# Refining a nanobody against a Flavobacteriaceae DUF4945 protein

The starting design is a nanobody that sits across the strands and neighboring loops of its target, a DUF4945 domain-containing protein from Flavobacteriaceae.

Target sequence: MKKYVFYIFIWSLLLCSGCYDDDIITSKPGEPIDPVSNLAANAEGDQVNLSWDLPSAYPENVIEPVSVLIHVSVDGRREGGSITLEDNAVSYTYSPYDPAKTYRFTVKVMAHAEPSEDYQSGLFYSPGSTIEL

Starting nanobody: QVQLVESGGGLVQVGGSLRLSCVVSGSISNSNFMGWYRQAPGKRREMVADITSSGSPFYAGSVKGRFTISRDNAKKTSYLQMNNVKPEDTGVYYCRLAGESQYWGQGTQVTVSS

Backbone model:
Amino acid sequence: MKKYVFYIFIWSLLLCSGCYDDDIITSKPGEPIDPVSNLAANAEGDQVNLSWDLPSAYPENVIEPVSVLIHVSVDGRREGGSITLEDNAVSYTYSPYDPAKTYRFTVKVMAHAEPSEDYQSGLFYSPGSTIEL
Amino acid sequence: QVQLVESGGGLVQVGGSLRLSCVVSGSISNSNFMGWYRQAPGKRREMVADITSSGSPFYAGSVKGRFTISRDNAKKTSYLQMNNVKPEDTGVYYCRLAGESQYWGQGTQVTVSS
Repeated sequence: MKKYVFYIFIWSLLLCSGCYDDDIITSKPGEPIDPVSNLAANAEGDQVNLSWDLPSAYPENVIEPVSVLIHVSVDGRREGGSITLEDNAVSYTYSPYDPAKTYRFTVKVMAHAEPSEDYQSGLFYSPGSTIEL
Repeated sequence: QVQLVESGGGLVQVGGSLRLSCVVSGSISNSNFMGWYRQAPGKRREMVADITSSGSPFYAGSVKGRFTISRDNAKKTSYLQMNNVKPEDTGVYYCRLAGESQYWGQGTQVTVSS
């Protein structure tokens, strides 16, 4: 009897703690950052030349210039740390390139944003665009 | 094995100054962004300042002109110079390293007393 009353009370407290209705505080996040487009990779000797287009528009609270994050996998294994490029970069030359291996490049926009109604300030990422070579 | 260790937090009087440091250890390139975030009780964690790998700074509007972020890539260290502090600057300050992955420090308390 006491044990079941205690469980009921804890259950009620958890429900009351969950009285913050997640639907009530689920304001929409700020608009997402669009991914890069026209991602291309061209091998030249021991190098890969990557190129892309940045989004034509960003959410109003995004601070330009934007940055770009690249990560590389070689034969399915993630290589080292990621690469960050600044100042609205639209290209990167990766080396060393070995044509006997398979390379996967994932490119994301990274941007700072000011506070919005639904978001604190911070660093935000687009979805990745990926190309294999 | 990337670790971030903050130091320099403590008690500071309104209008005073404090300098926070964050040292990054482990195998990681310098191609990353280093930032400082803060969280007061009952509030969301907010960005205070961020600095790109090349040294370009970004600030929240509430601290612009009072705080300065800098980094030393040779020491893998970021600094937050806090000048003219206000009561609203009170909170736990977290160092953050951002690239593909994000790494956070344990936090250091800053308390601004009147």

Numbering runs sequentially along each chain, without an antibody scheme. The binder's CDR1 loop meets the target around Thr84, CDR2 at Glu86 and His112, and CDR3 near Arg78 and Tyr125, while its framework reaches target residues 120 to 122.

All structures and binding effects here are computed, not measured. Each step makes swaps in the current lead, initially the starting nanobody, and is judged against it.

## Step 1: serine 31 to glycine, phenylalanine 58 to leucine

Problem: Ser31 hydrogen-bonds to the target's Thr84, and Phe58 rests against its Ile63 and His112. Do smaller residues help?

Solution: The variant is far inferior by the score, with no reliable placement. Losing the hydroxyl or the aromatic ring could be responsible.

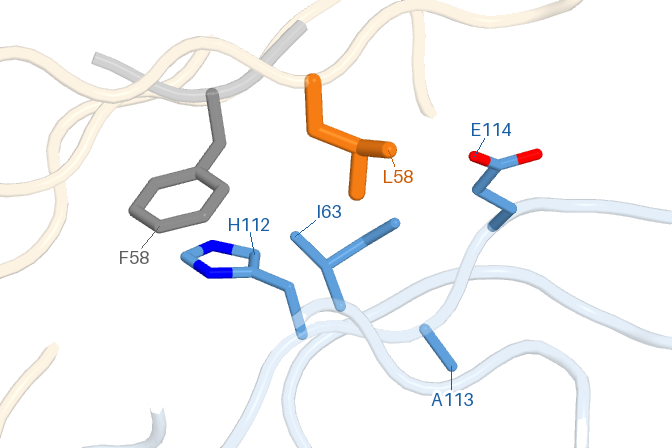
Phenylalanine 58 to leucine near target Ile63 and His112, with the old side chain gray, the new one orange and target residues blue. Here and below, any dashes link polar atoms that lie close in one sampled model; the description keeps to bonds found in a majority of the models.

## Step 2: serine 31 to histidine, serine 53 to tyrosine

Problem: These serines hydrogen-bond to target Thr84 and Glu86, respectively. How do rings fare here?

Solution: They come out behind in the prediction. His31 leans on target Thr84, but both new residues hydrogen-bond only through backbone, suggesting that bulk does not make up for the serine hydroxyls.

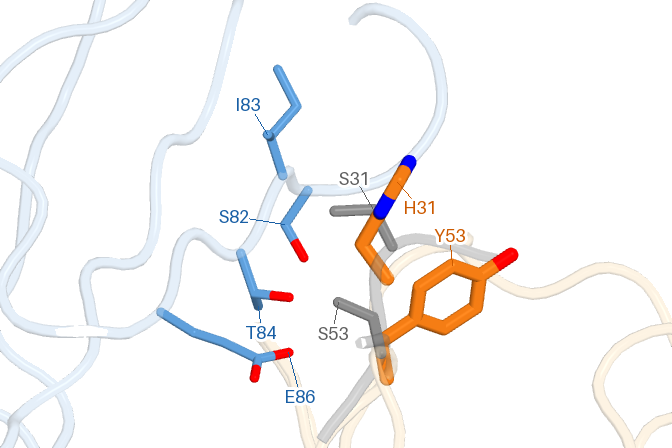
Serine 31 to histidine and serine 53 to tyrosine, near target Thr84 and Glu86.

## Step 3: phenylalanine 33 to tyrosine, aspartate 50 to lysine

Problem: Phe33 nestles among target Ser67, Thr84, Met110, His112 and Leu123, and Asp50 hydrogen-bonds to that histidine. What do a hydroxyl and a reversed charge do?

Solution: They are predicted to impair binding severely, leaving the docking uncertain. The hydroxyl may crowd a partly greasy patch, and lysine cannot accept a hydrogen bond as aspartate can.

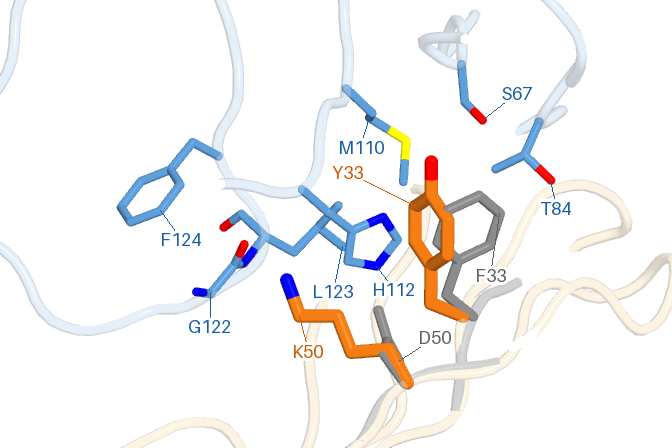
Phenylalanine 33 to tyrosine and aspartate 50 to lysine, overlaid near target Met110, His112 and Leu123.

## Step 4: aspartate 50 to valine, threonine 52 to histidine

Problem: Asp50 bonds to target His112, and Thr52 to target Glu86. Can other shapes serve?

Solution: A much weaker binder is expected, and no dependable complex emerges. Valine's side chain cannot hydrogen-bond, and histidine may be too large.

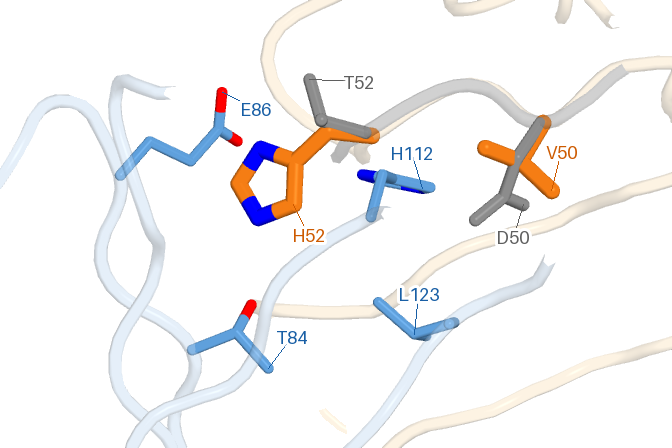
Aspartate 50 to valine and threonine 52 to histidine, overlaid near target Glu86 and His112.

## Step 5: aspartate 50 to serine, tyrosine 59 to arginine

Problem: Asp50 engages target His112, while Tyr59 makes no lasting contact. What follows from changing both?

Solution: The pair is computed to be strongly unfavorable, with no settled binding mode. Serine may lack the reach or charge needed, though arginine could also contribute.

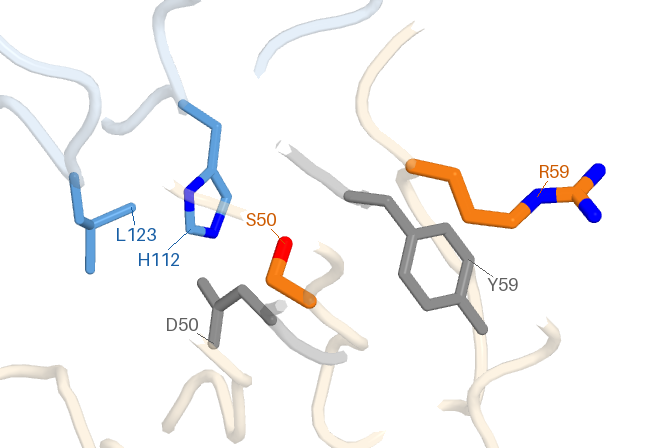
Aspartate 50 to serine and tyrosine 59 to arginine, with target His112 and Leu123.

## Step 6: serine 29 to valine, phenylalanine 58 to tryptophan

Problem: Ser29 grazes target Ser82, and Phe58 lies against target Ile63 and His112. Is more hydrophobic surface useful?

Solution: The design falls far behind in the prediction. Trp58 keeps those partners and Val29 meets target Gly81, but the binder shifts. Its Glu100 gains a hydrogen bond to target His71 while its Ser31 loses those to target Thr84, perhaps because the added bulk displaces CDR1.

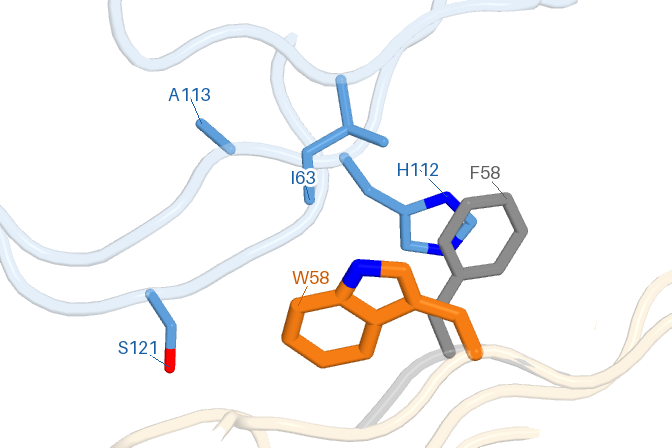
Phenylalanine 58 to tryptophan, near target Ile63 and His112.

## Step 7: threonine 52 to serine, glutamate 100 to aspartate

Problem: Thr52 bonds to target Glu86. Glu100 touches target His71, forms a salt bridge with its Arg78 and bonds through backbone to its Ser82. What does trimming each by a carbon do?

Solution: It is predicted to improve binding, and this becomes the current lead. Ser52 and Asp100 preserve those interactions, and Asp100 also presses against target Ser82. The binder's Ser31 trades a hydrogen bond for close contact with target Thr84, and its Ser54 loses a backbone bond to target Glu86. Keeping the chemistry with less bulk may ease the fit.

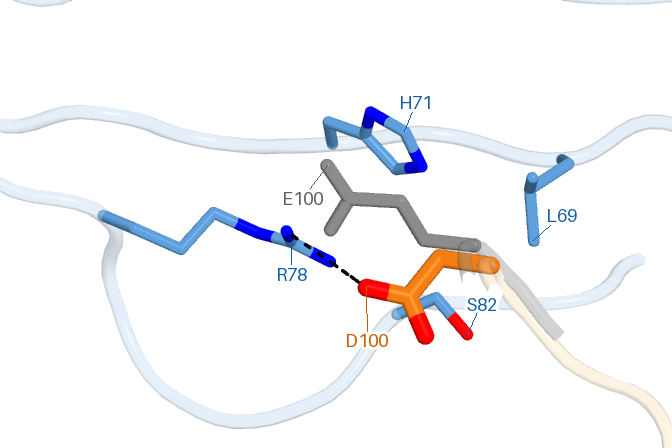
Glutamate 100 to aspartate, among target His71, Arg78 and Ser82.

## Step 8: aspartate 50 to tyrosine, serine 54 to glycine

Problem: Asp50 bonds to target His112, and Ser54 to target Glu86. How do a ring and a glycine compare?

Solution: They are far inferior by the score, and the binder's position is unresolved. Removing polar partners for both target residues probably loosens CDR2.

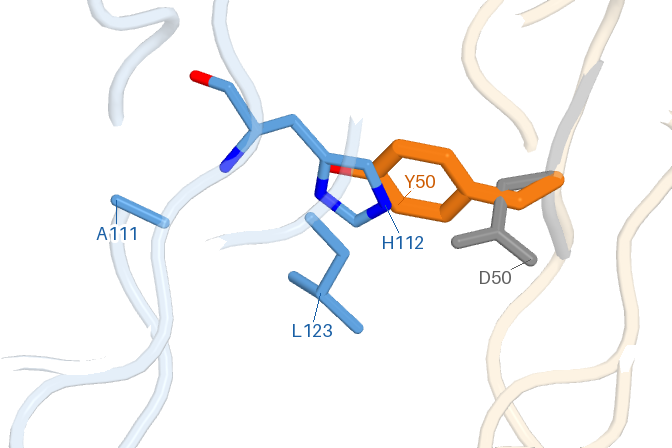
Aspartate 50 to tyrosine, overlaid near target His112 and Leu123.

## Step 9: aspartate 50 to lysine, serine 52 to phenylalanine

Problem: Asp50 and Ser52 hydrogen-bond to target His112 and Glu86, respectively. Is there room for larger residues?

Solution: The swaps are computed to be highly unfavorable. The binder docks differently, with Lys50 bonding to the target's Tyr97 and Pro99 backbone, and Phe52 against its Asn42, Ala43, Tyr97 and Leu133. The original site apparently cannot accommodate this pair.

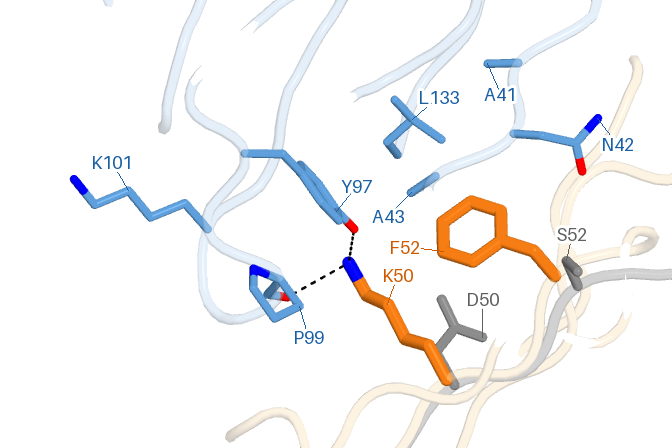
Aspartate 50 to lysine and serine 52 to phenylalanine, overlaid near target Asn42, Tyr97, Pro99 and Leu133.

## Step 10: serine 31 to glycine, aspartate 100 to glutamate

Problem: Ser31 touches target Thr84 and bonds to its backbone, while Asp100 contacts target His71, Arg78 and Ser82. What if one shrinks and the other grows?

Solution: A stronger binder is expected, and it becomes the current lead, retaining Ser52. Gly31 bonds to target Thr84 through its own backbone. Glu100 keeps target His71 and the Arg78 salt bridge, giving up Ser82 for Leu69, and binder Arg44 leaves target Gln120. Either swap could explain the gain, but glycine's presence here points toward Leu58 as the trouble in step 1.

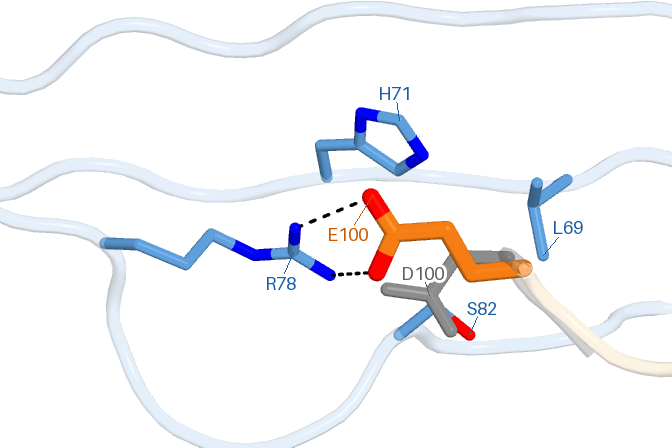
Aspartate 100 to glutamate, among target Leu69, His71, Arg78 and Ser82.

## Step 11: tyrosine 59 to threonine, glycine 99 to serine

Problem: Tyr59 brushes target Ile63 and Glu114, and the Gly99 backbone bonds to target Tyr125. Do small polar residues suit them?

Solution: Binding is predicted to be greatly impaired, with no trustworthy arrangement. Position 99 may need glycine's flexibility, or Tyr59 may support the binder's fold.

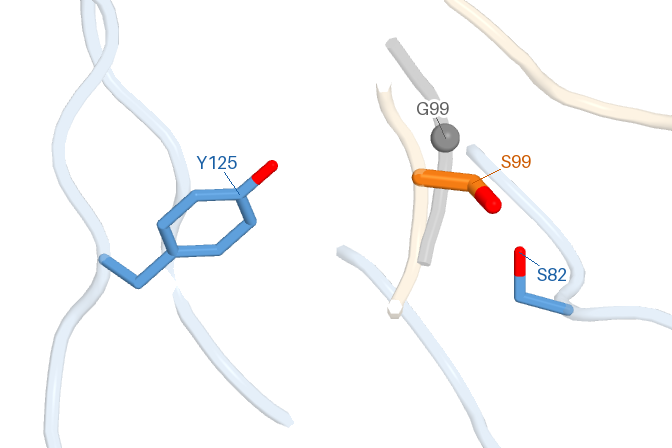
Glycine 99 to serine, near target Ser82 and Tyr125.

## Step 12: serine 52 to proline, phenylalanine 58 to methionine

Problem: Ser52 bonds to target Glu86, and Phe58 spans target Ile63 and His112. Can other nonpolar residues stand in?

Solution: The prediction puts this variant far behind. Pro52 touches target Glu86 without hydrogen-bonding, and Met58 keeps only target His112. Binder Met47 and Gly61 also lose contacts with target Gly122 and Glu114, respectively, suggesting wider loosening.

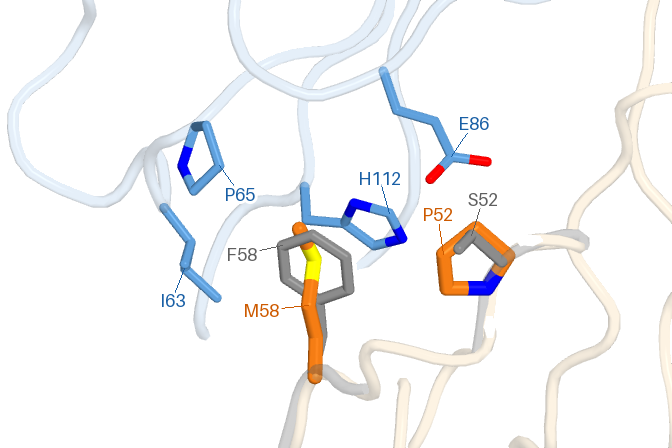
Serine 52 to proline and phenylalanine 58 to methionine, near target Ile63, Glu86 and His112.

## Step 13: aspartate 50 to leucine, serine 56 to glutamate

Problem: Asp50 bonds to target His112, and Ser56 skims target Glu86. What does relocating the negative charge do?

Solution: The move is computed to be very unfavorable, and the docking is ambiguous. Leucine forfeits the hydrogen bond, while Glu56 may repel target Glu86.

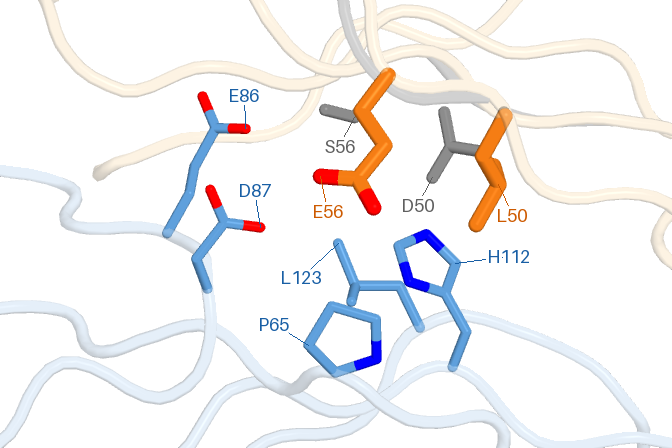
Aspartate 50 to leucine and serine 56 to glutamate, overlaid near target Glu86, Asp87 and His112.

## Step 14: phenylalanine 33 to tyrosine, aspartate 50 to serine

Problem: Phe33 contacts target Ser67, Met110, His112 and Leu123, and Asp50 shares that histidine. How do hydroxyls at both positions fare?

Solution: The result is far inferior by the score and cannot be placed reliably. Both swaps may disturb the fit around target His112, but neither is tested alone.

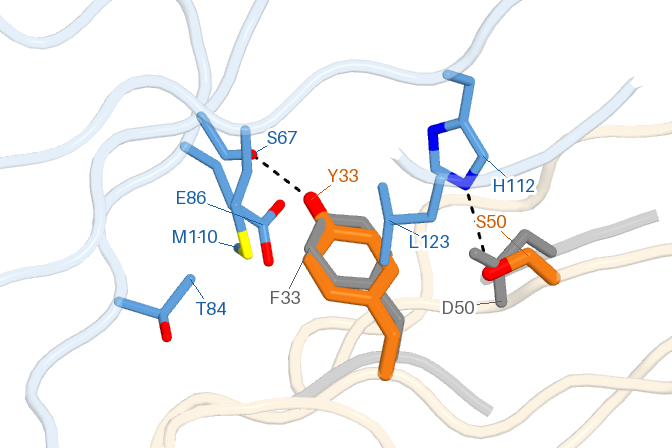
Phenylalanine 33 to tyrosine and aspartate 50 to serine, near target Met110, His112 and Leu123.

## Step 15: phenylalanine 33 to threonine, serine 56 to asparagine

Problem: Phe33 covers the target patch around Met110, while Ser56 only grazes target Glu86. What do these polar replacements bring?

Solution: They are expected to give a much weaker binder. Thr33 reaches only target Leu123, and the binder slides. Asn56 bonds to target Glu86, and new contacts form with target Gln120, Leu123 and Tyr125, but binder Gly31, Ser52 and Ser54 lose their hydrogen bonds. The ring probably holds the loops in register.

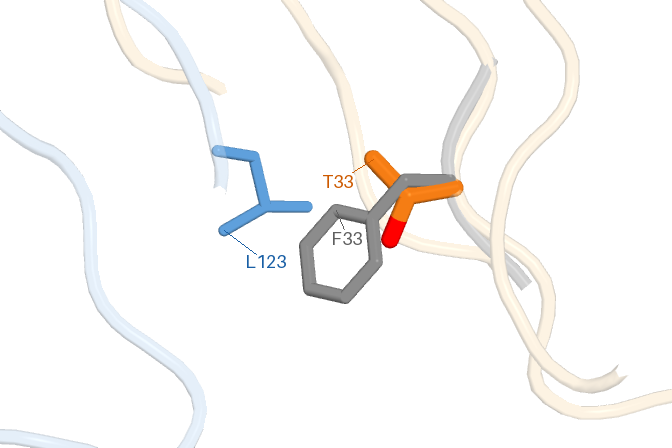
Phenylalanine 33 to threonine, overlaid beside target Leu123.

## Step 16: serine 56 to histidine, arginine 96 to methionine

Problem: Ser56 and Arg96 lightly touch target Glu86 and Leu123, respectively. Do such marginal positions matter?

Solution: The variant comes out far behind in the prediction. His56 skims target Glu86 and Asp87, and Met96 has no persistent partner. Binder Arg44 regains target Gln120 as binder Met47 loses target Gly122. These modest changes do not explain so large a drop.

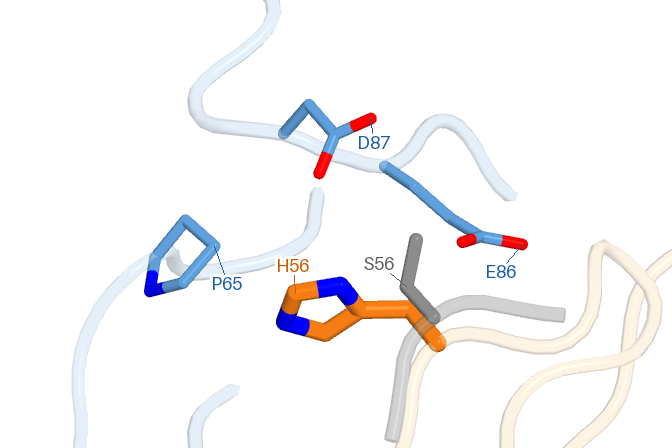
Serine 56 to histidine, near target Pro65, Glu86 and Asp87.

## Step 17: glycine 31 to lysine, phenylalanine 58 to methionine

Problem: Gly31 bonds through backbone to target Thr84, and Phe58 meets target Ile63 and His112. Do flexible chains fit?

Solution: They are predicted to impair binding sharply, yielding no convincing complex. Lysine may crowd CDR1, and methionine lacks the ring's flat face.

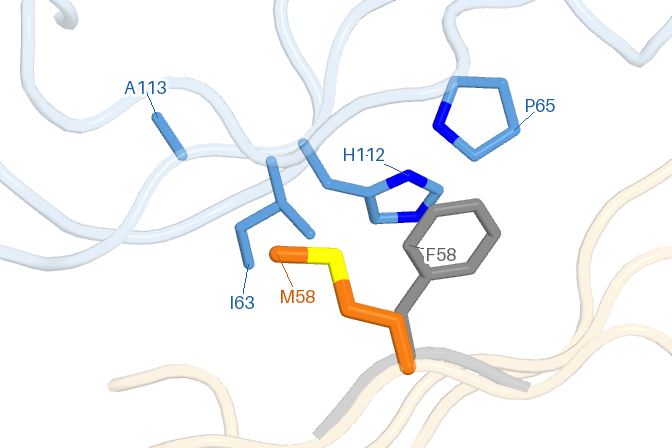
Phenylalanine 58 to methionine, overlaid near target Ile63 and His112.

## What this target wants from a binder

The best design comes from step 10 and differs from the start by serine 31 to glycine and threonine 52 to serine. It is far superior by the score, with a confidently modelled interface.

Final nanobody: QVQLVESGGGLVQVGGSLRLSCVVSGSISNGNFMGWYRQAPGKRREMVADISSSGSPFYAGSVKGRFTISRDNAKKTSYLQMNNVKPEDTGVYYCRLAGESQYWGQGTQVTVSS

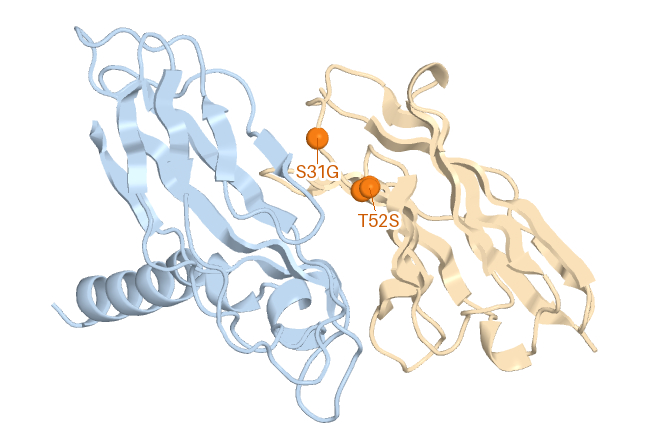
The final complex, with the target pale blue, the binder pale orange and side chains that differ from the start as orange spheres.

Because swaps come in pairs, individual preferences are inferences. The predictions favor a core of binder Phe33, Asp50 and Phe58 around target His112, with Phe33 also covering target Met110 and Leu123, and Phe58 reaching target Ile63. Every variant that alters this core falls far behind.

Around it, they favor small hydroxyl residues at binder positions 52 and 54 for target Glu86, an acid at 100 for target Arg78, and glycines at 31 and 99 for backbone bonds to target Thr84 and Tyr125. The binder's framework residues Tyr37, Met47 and Gly61, never varied, add contacts with target Ser121 to Leu123 and Glu114.

The predictions argue against removing the acid at binder position 50, resizing the rings at 33 and 58, adding bulk at 31 or 52, and assuming that lightly engaged positions such as 56, 59 and 96 are free to change.